Side-chain changes in an antibody Fv modeled against YqfC

The target is the sporulation protein YqfC from Bacillota: MDLRRGVSEALDLPKEIMLDLPLISLMGREEITIENHKGILTYGEESIRIGTKAGTLCIRGEDLGLKQLTTDVLVITGKVVALEFLT

The starting binder is an antibody Fv: VH: QVQLVQSGAEVKKPGASVKVSCKASGYTFDDYMMNWVRQATGQGLEWMGGMLVGFGLTGYAQKFQGRVTMTTNTAISTAYMELSSLRSEDTAVYYCVRGDMSINPAARKNRTAPWGQGTLVTVSS VL: QSVLTQPPSASGTPGQRVTISCSGSSSNSDLEDVSWYQQLPGTAPKLLIYSKNKRASGVPDRFSGSKSGTSASLAIGGLQSEDEADYYCAALDPSERLGWVFGGGTRLTVL

Predicted starting complex, target first:
């Protein structure tokens, strides 16, 4: 059974909460929200690197900045160009 | 208009600690990263660490990990850097430096990276 | 920890154009968020260039920055005697939390 499909439907719990995985949401190309993050590793205008259980997440762009950083939620603003997990 | 004013020079013995203050004015303290950079006489610039002030998030250069602590008192717009277990090679001018990038995009139109005047810390036996 | 390499010295005569290079190591070959600082003798450094090629507030347009591959450059056109200073590049250091790294500095002499 697909882990994402089964758990979400049966228990009304997001898979990322149960597995401590990052939930990544884009609002256009201007805002990106990361839930279940493990904190910021690097912070710059051209890139921001975030720790996650799934690995290091790199947001690349222009004029990047932080709108929100809480224990659970990280919101990045700016012109988002790319999103990649670094190996 | 933007000012970073640091505490005065210090003379310390090896093994002691020093705490340098940096009082900020003329901008929204919480919106910028605050960095600490040192420079030994006749030498280059060395980044020691920094803080995203509004979020209380710190990062330290590995060379100083375990000896440096960076804190802030946001009510008085002041940053602090404390370096412990001082050695003679820690003799340097210590600068606070505001990052050039505000977390508020509207404030990024006037990019500067103001530096404090520097604090000489001399470590001698 | 990343290393940024600059030539230790550079020179030029008034009116010339001089360039100063900054190279990243293998661990910082992308040279992200490159900036340039000028340090006049006896003073704190001053930001000249941010985001590889953008001038900071109040910096004359004869100062320009560029980046190509793993290398960045500061160019100073119309060289003047007051440009005699130490110049440092800086960039993100992805090996350190919230990390930044400075190059070793270039002493510019105006002959």
């Amino acid at each position: 059974m697909d882990l994402r499909r089964g758990v979400s439907e049966a228990l009304d719990l997001p898979k990322e909460i149960m597995l401590d995985l990052p939930l990544i949401s884009l609002m256009g190309r201007e805002e990106i929200t990361i839930e279940n993050h493990k904190g910021i590793l690097t912070y710059g205008e051209e890139s921001i690197r975030i720790g996650t259980k799934a690995g290091t997440l790199c947001i690349r762009g222009e004029d990047l900045g932080l709108k929100q950083l809480t224990t659970d939620v990280l919101v990045i603003t700016g012109k988002v160009v790319a999103l990649e997990f670094l190996t | 208009q933007v000012q970073l004013v640091q505490s005065g020079a210090e003379v310390k013995k090896p093994g002691a600690s020093v705490k340098v203050s940096c009082k900020a004015s003329g901008y929204t303290f919480d919106d910028y990263m605050m960095n600490w950079v040192r420079q030994a006489t006749g030498q280059g610039l060395e980044w020691m660490g920094g803080m995203l002030v509004g979020f209380g998030l710190t990062g330290y250069a590995q060379k100083f990990q375990g000896r440096v602590t960076m804190t802030t008192n946001t009510a008085i717009s002041t940053a602090y850097m404390e370096l412990s277990s001082l050695r003679s090679e820690d003799t340097a001018v210590y600068y606070c430096v505001r990052g050039d990038m505000s977390i508020n995009p509207a404030a990024r139109k006037n990019r500067t990276a103001p530096w404090g005047q520097g604090t000489l810390v001399t470590v001698s036996s | 920890q990343s290393v940024l390499t600059q030539p230790p010295s550079a020179s030029g005569t008034p009116g010339q154009r001089v360039t100063i290079s900054c190279s990243g190591s293998s661990s910082n070959s992308d040279l992200e968020d490159v900036s340039w600082y000028q340090q006049l003798p006896g003073t704190a450094p001053k930001l000249l260039i941010y985001s590889k090629n953008k001038r900071a507030s109040g910096v004359p347009d004869r100062f320009s920055g560029s980046k190509s591959g793993t290398s960045a450059s500061l160019a100073i056109g119309g060289l003047q005697s007051e440009d005699e200073a130490d110049y440092y590049c800086a960039a993100l250091d992805p090996s350190e939390r919230l990390g930044w790294v400075f190059g070793g500095g270039t002493r510019l002499t105006v002959l």

The site spans target strands around L41 to R49 and G65 to L69, with adjoining loops. Initially, heavy CDR-H2 lies against target Y43 and L66 to L69, CDR-H3 reaches the acidic E45 and D63, and the light chain runs along I40 to R49. Numbering is sequential along each chain. All complexes are computed models, and all binding outcomes are predictions rather than measurements.

In the first trial, heavy L52->H, predicted binding deteriorates sharply. The CDR-H2 leucine packs against target Y43, whereas the histidine variant cannot be placed reliably on the target. A polar ring may suit this hydrophobic spot poorly. The starting design is retained.

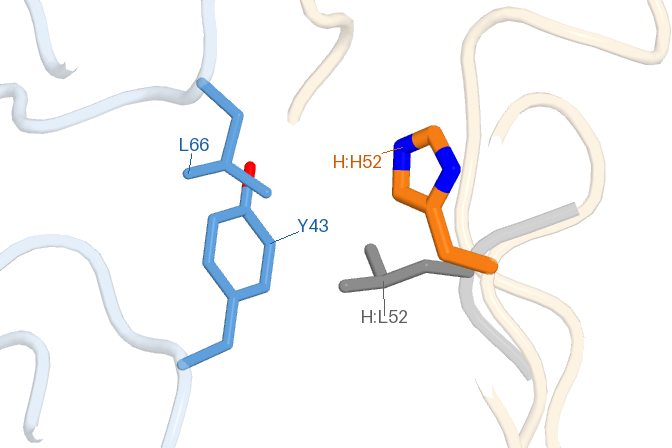
Heavy L52->H laid onto the earlier pose near target Y43 and L66, with the old side chain gray, the new one orange and target residues blue. Dashes in these pictures mark polar contacts in a single prediction; the discussion ignores those that don't recur across predictions.

The light S51->D variant shows greatly reduced predicted binding. In CDR-L2, a serine that only grazes target E45 becomes a negative charge beside it, and heavy R108 and R111 lose their bonds to target D63. Charge repulsion is the likely cause, and the mutation is dropped.

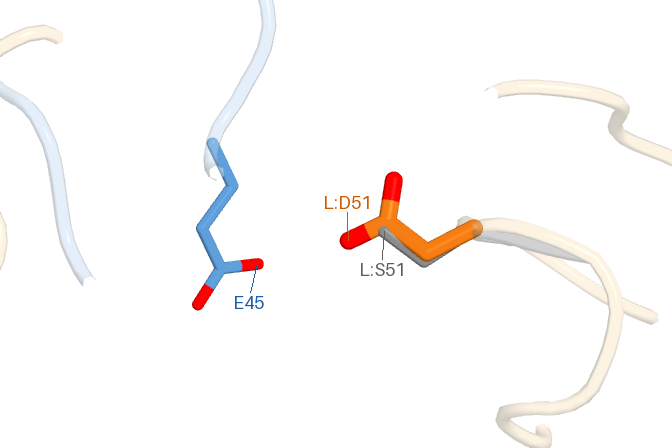
Light S51->D near target E45, with the old binder laid onto the new pose.

The double substitution heavy L52->N + light D93->F strongly reduces predicted affinity and is discarded. Light D93, in CDR-L3, had only brushed target T42, while heavy L52 had packed against Y43. No dependable pose emerges. The effects cannot be separated, although the result echoes the earlier polar replacement of heavy L52.

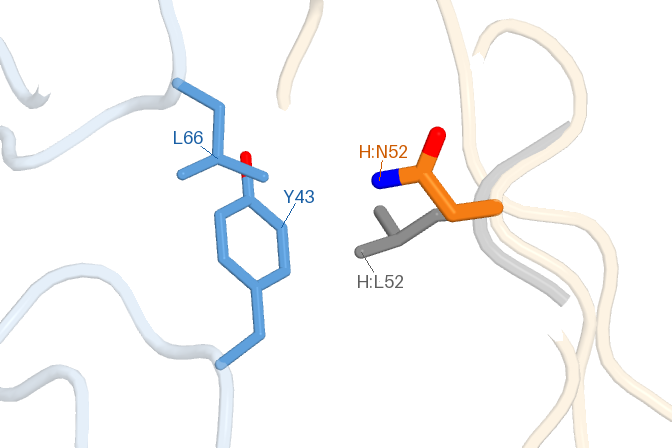
Heavy L52->N near target Y43 and L66, with the variant laid onto the earlier pose.

Heavy L57->I + light P94->W seems to matter little for modeled binding. The isoleucine firms up a marginal contact with target L69, and the CDR-L3 tryptophan extends proline's contact with target R49 to L41, T42 and L86. Other contacts rearrange, and the added packing brings no net gain. The starting design stands.

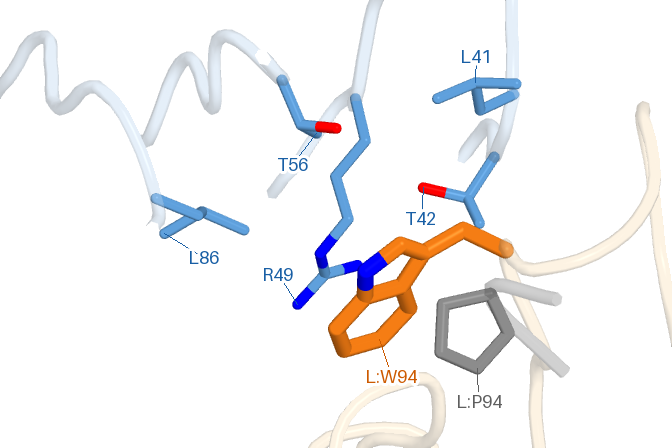
Light P94->W near target L41, T42, R49, T56 and L86, with the old binder laid onto the new pose.

Introducing heavy L57->Y + light L98->M raises predicted affinity. Where heavy L57 made only glancing contact, tyrosine packs against target G39, I40 and L69 and hydrogen-bonds to the I40 backbone, using both its ring and its polar character. In CDR-L3, methionine keeps leucine's backbone bond with target L41 and adds packing on I40. Heavy I103 also gains a backbone bond with target L66. Either mutation could be responsible, and both enter the best design so far.

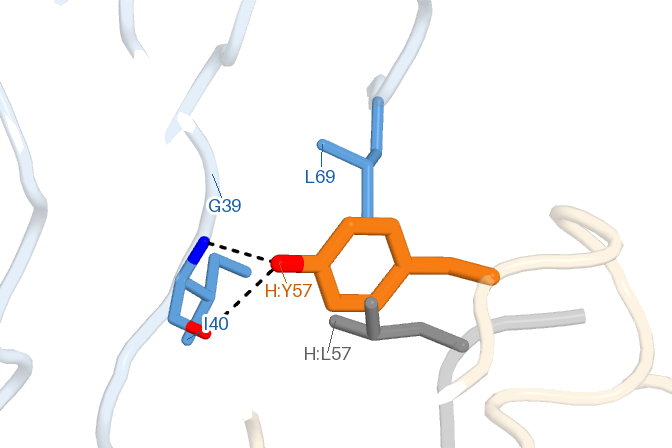
Heavy L57->Y beside target G39, I40 and L69.

Heavy M101->N can be regarded as neutral for predicted binding. The CDR-H3 methionine covers target Y43, G44 and E45, while asparagine touches only Y43. New bonds from heavy S102 to target Y43 and heavy R108 to target E45 may compensate. The mutation is not kept.

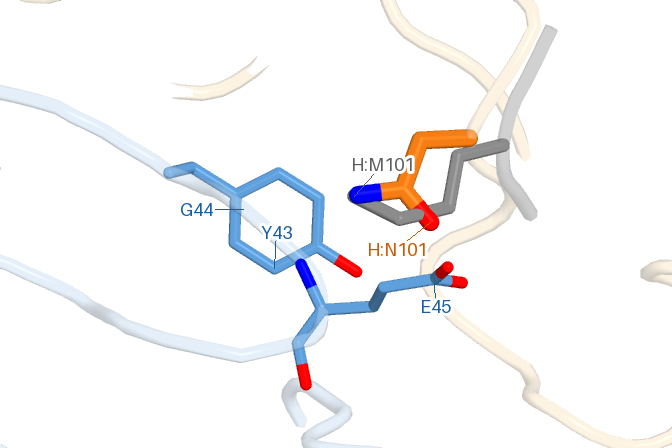
Heavy M101->N beside target Y43, G44 and E45.

For the light D30->Q variant, modeled binding persists about unchanged. The CDR-L1 aspartate's salt bridge with target R49 disappears, and glutamine finds no lasting partner. Light E32 forms a bridge to R49 instead, suggesting that either acid can serve. Light D30 stays.

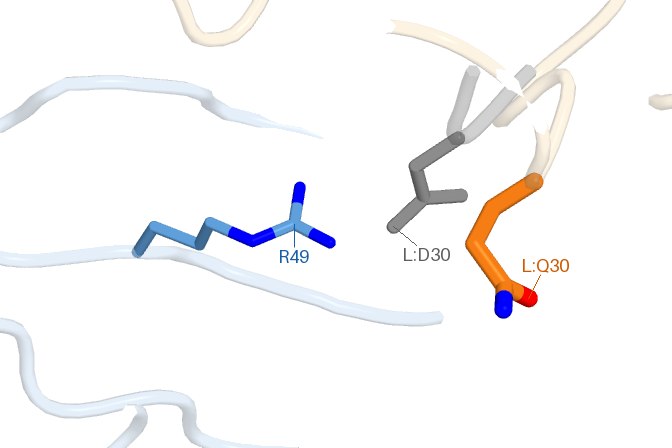
Light D30->Q near target R49.

The heavy S102->D + light M98->V variant shows much weaker predicted binding and is set aside. Aspartate replaces a serine skimming target Y43 and brings negative charge close to E45. Valine loses methionine's packing on target I40 and its backbone bond with L41. The pose shifts, taking heavy F55 off target L66, K67 and Q68. Repulsion and the lost bond are both plausible causes.

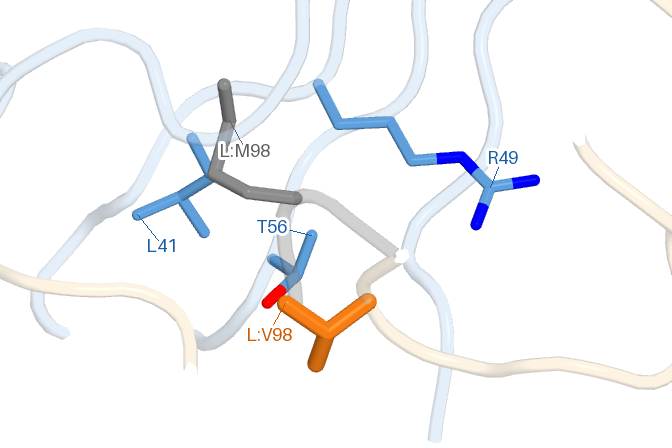
Light M98->V near target L41, R49 and T56, with the old binder laid onto the new pose.

The paired substitution light D33->Q + light G99->A is roughly neutral with respect to predicted affinity. In the best design so far, light D33 sits loosely by target G44 and light G99 by target L41. Their replacements remain just as peripheral, which may explain the tolerance. Neither is adopted.

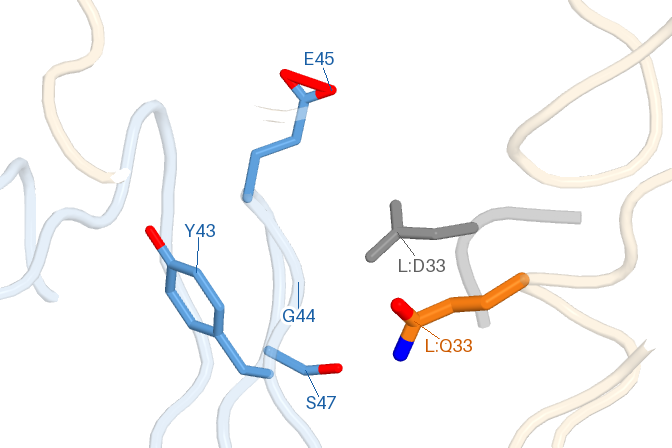
Light D33->Q near target Y43, G44, E45 and S47.

Heavy L52->D + light G99->L seems to hurt modeled binding severely. The heavy leucine had lain loosely among target I40, L66 and L69; aspartate bonds to the I40 backbone, while the new light leucine packs on target T42. These contacts belong to a shifted pose in which heavy F55 again leaves target L66 to Q68. A charge among hydrophobic residues or extra bulk in CDR-L3 could be the cause. The pair is rejected.

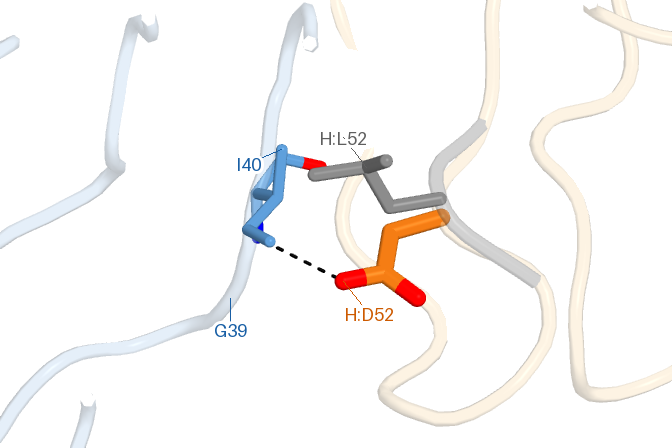
Heavy L52->D near target G39 and I40, with the old binder laid onto the new pose.

Introducing heavy R111->N lowers predicted affinity. The CDR-H3 arginine forms a salt bridge with target E45, whereas the shorter, uncharged asparagine makes no stable contact. The lost charge pair probably accounts for the decline, and arginine is retained.

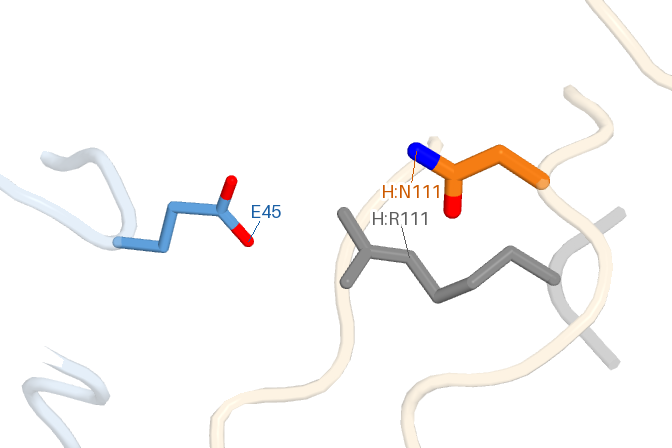
Heavy R111->N near target E45.

Heavy M101->T amounts to an upgrade in predicted binding. Threonine gives up methionine's packing on target Y43 and G44 but stays against E45 and hydrogen-bonds to it, while heavy R108 gains a salt bridge with target D63. Asparagine made no such bond to E45, so the hydroxyl's placement may matter more than polarity alone. This becomes the best design so far.

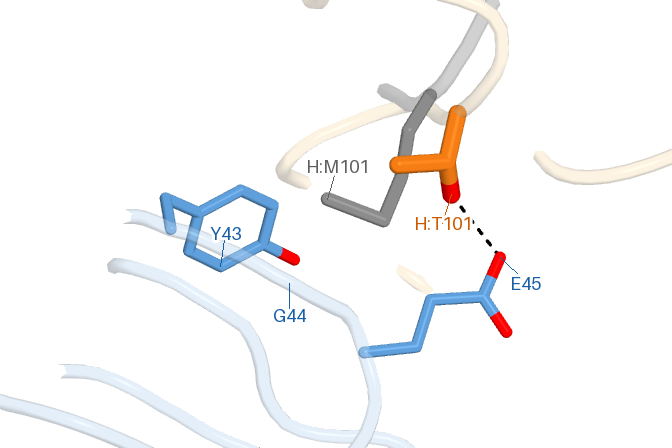
Heavy M101->T beside target Y43, G44 and E45.

For the heavy Y57->K variant, predicted binding deteriorates greatly. Lysine keeps neither the tyrosine's packing on target G39, I40 and L69 nor its bond to the I40 backbone, and light G99 loses a backbone bond with target L41. A flexible, charged chain appears ill suited to this nonpolar patch. Tyrosine stays.

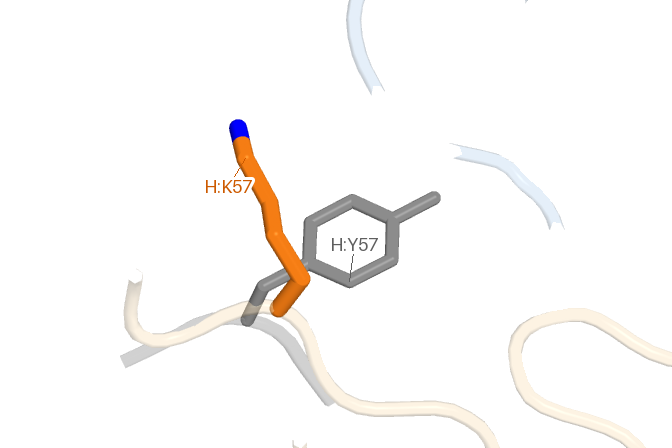
Heavy Y57->K, with the old binder laid onto the new pose and no target residue close enough to draw.

The heavy G54->K + light M98->L variant shows improved predicted binding. In CDR-H2, a glycine without steady contact becomes a lysine that just reaches target L66 and K67. The restored light leucine gives up packing on target I40 but preserves the backbone bond with L41. These contacts do not explain the gain, and neither mutation is tested alone. Both are carried forward.

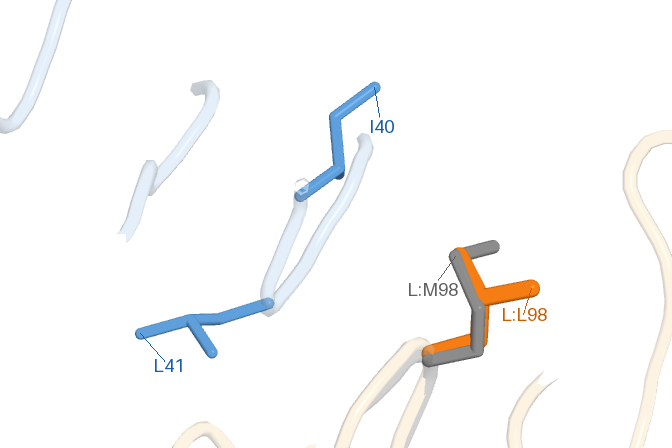
Light M98->L beside target I40 and L41.

The light L98->R substitution sharply reduces predicted affinity and is not kept. Arginine makes no stable contact, and the backbone bonds from light positions 98 and 99 to target L41 both vanish. Light D93 to S95 bond to target R49 instead. Leucine and methionine both support the pairing with L41, suggesting that this side chain helps position the loop.

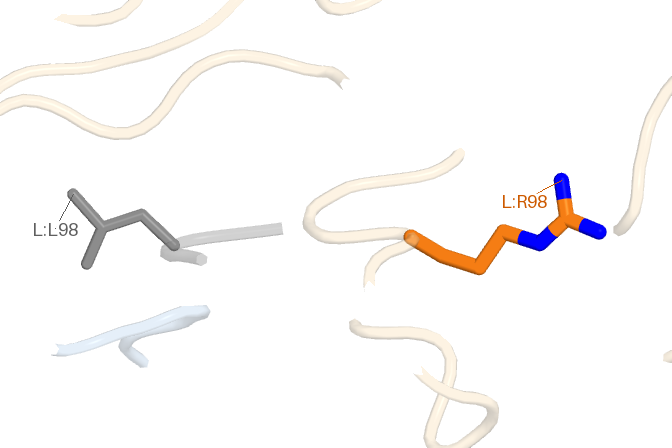
Light L98->R, with the old binder laid onto the new pose and no target residue close enough to draw.

Heavy F55->T + light D93->Q seems to hurt modeled binding badly and is dropped. Phenylalanine spans target L66, K67, Q68 and L69, while the small threonine reaches only L69. The light glutamine, like the aspartate, merely brushes target T42. Loss of the ring is the likelier cause, though it is not isolated.

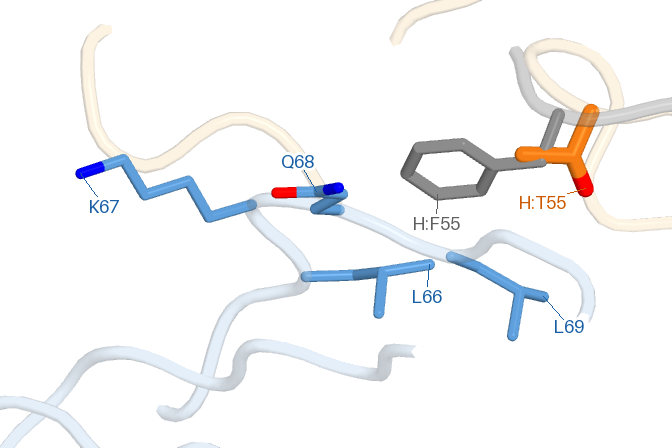
Heavy F55->T beside target L66, K67, Q68 and L69.

The best design overall carries heavy G54->K + heavy L57->Y + heavy M101->T, with the light chain back at its starting sequence. Its interface is modeled with confidence, and it is predicted to bind far better than the start: VH: QVQLVQSGAEVKKPGASVKVSCKASGYTFDDYMMNWVRQATGQGLEWMGGMLVKFGYTGYAQKFQGRVTMTTNTAISTAYMELSSLRSEDTAVYYCVRGDTSINPAARKNRTAPWGQGTLVTVSS VL: QSVLTQPPSASGTPGQRVTISCSGSSSNSDLEDVSWYQQLPGTAPKLLIYSKNKRASGVPDRFSGSKSGTSASLAIGGLQSEDEADYYCAALDPSERLGWVFGGGTRLTVL

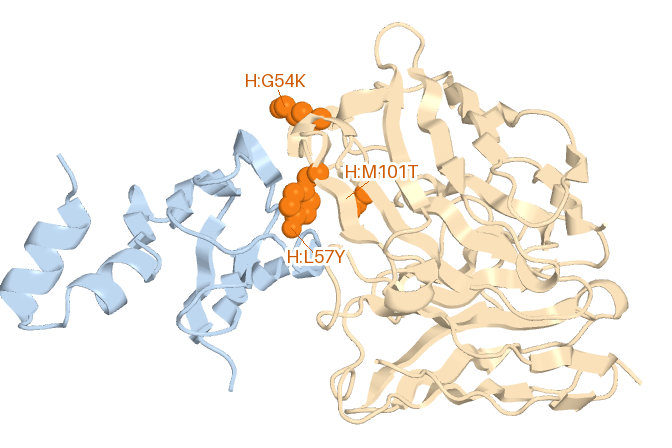
The final complex, with the target pale blue, the binder pale orange and side chains that differ from the start as orange spheres.

Against this target, the predictions favor hydrophobic and aromatic side chains over target I40 and L66 to L69: leucine at heavy 52, phenylalanine at heavy 55 and tyrosine at heavy 57. Near the acidic target E45 and D63, they favor the arginines at heavy 108 and 111, with threonine at heavy 101, although its bond to E45 is not evident in the final model. Backbone pairing holds heavy I103 to target L66 and light 98 and 99 to target L41, with leucine or methionine suiting light 98. An acid such as light E32 complements target R49. The models argue against new negative charge beside target E45, polar replacements at heavy 52, lysine at heavy 57, arginine at light 98 and, less certainly, a small side chain at heavy 55.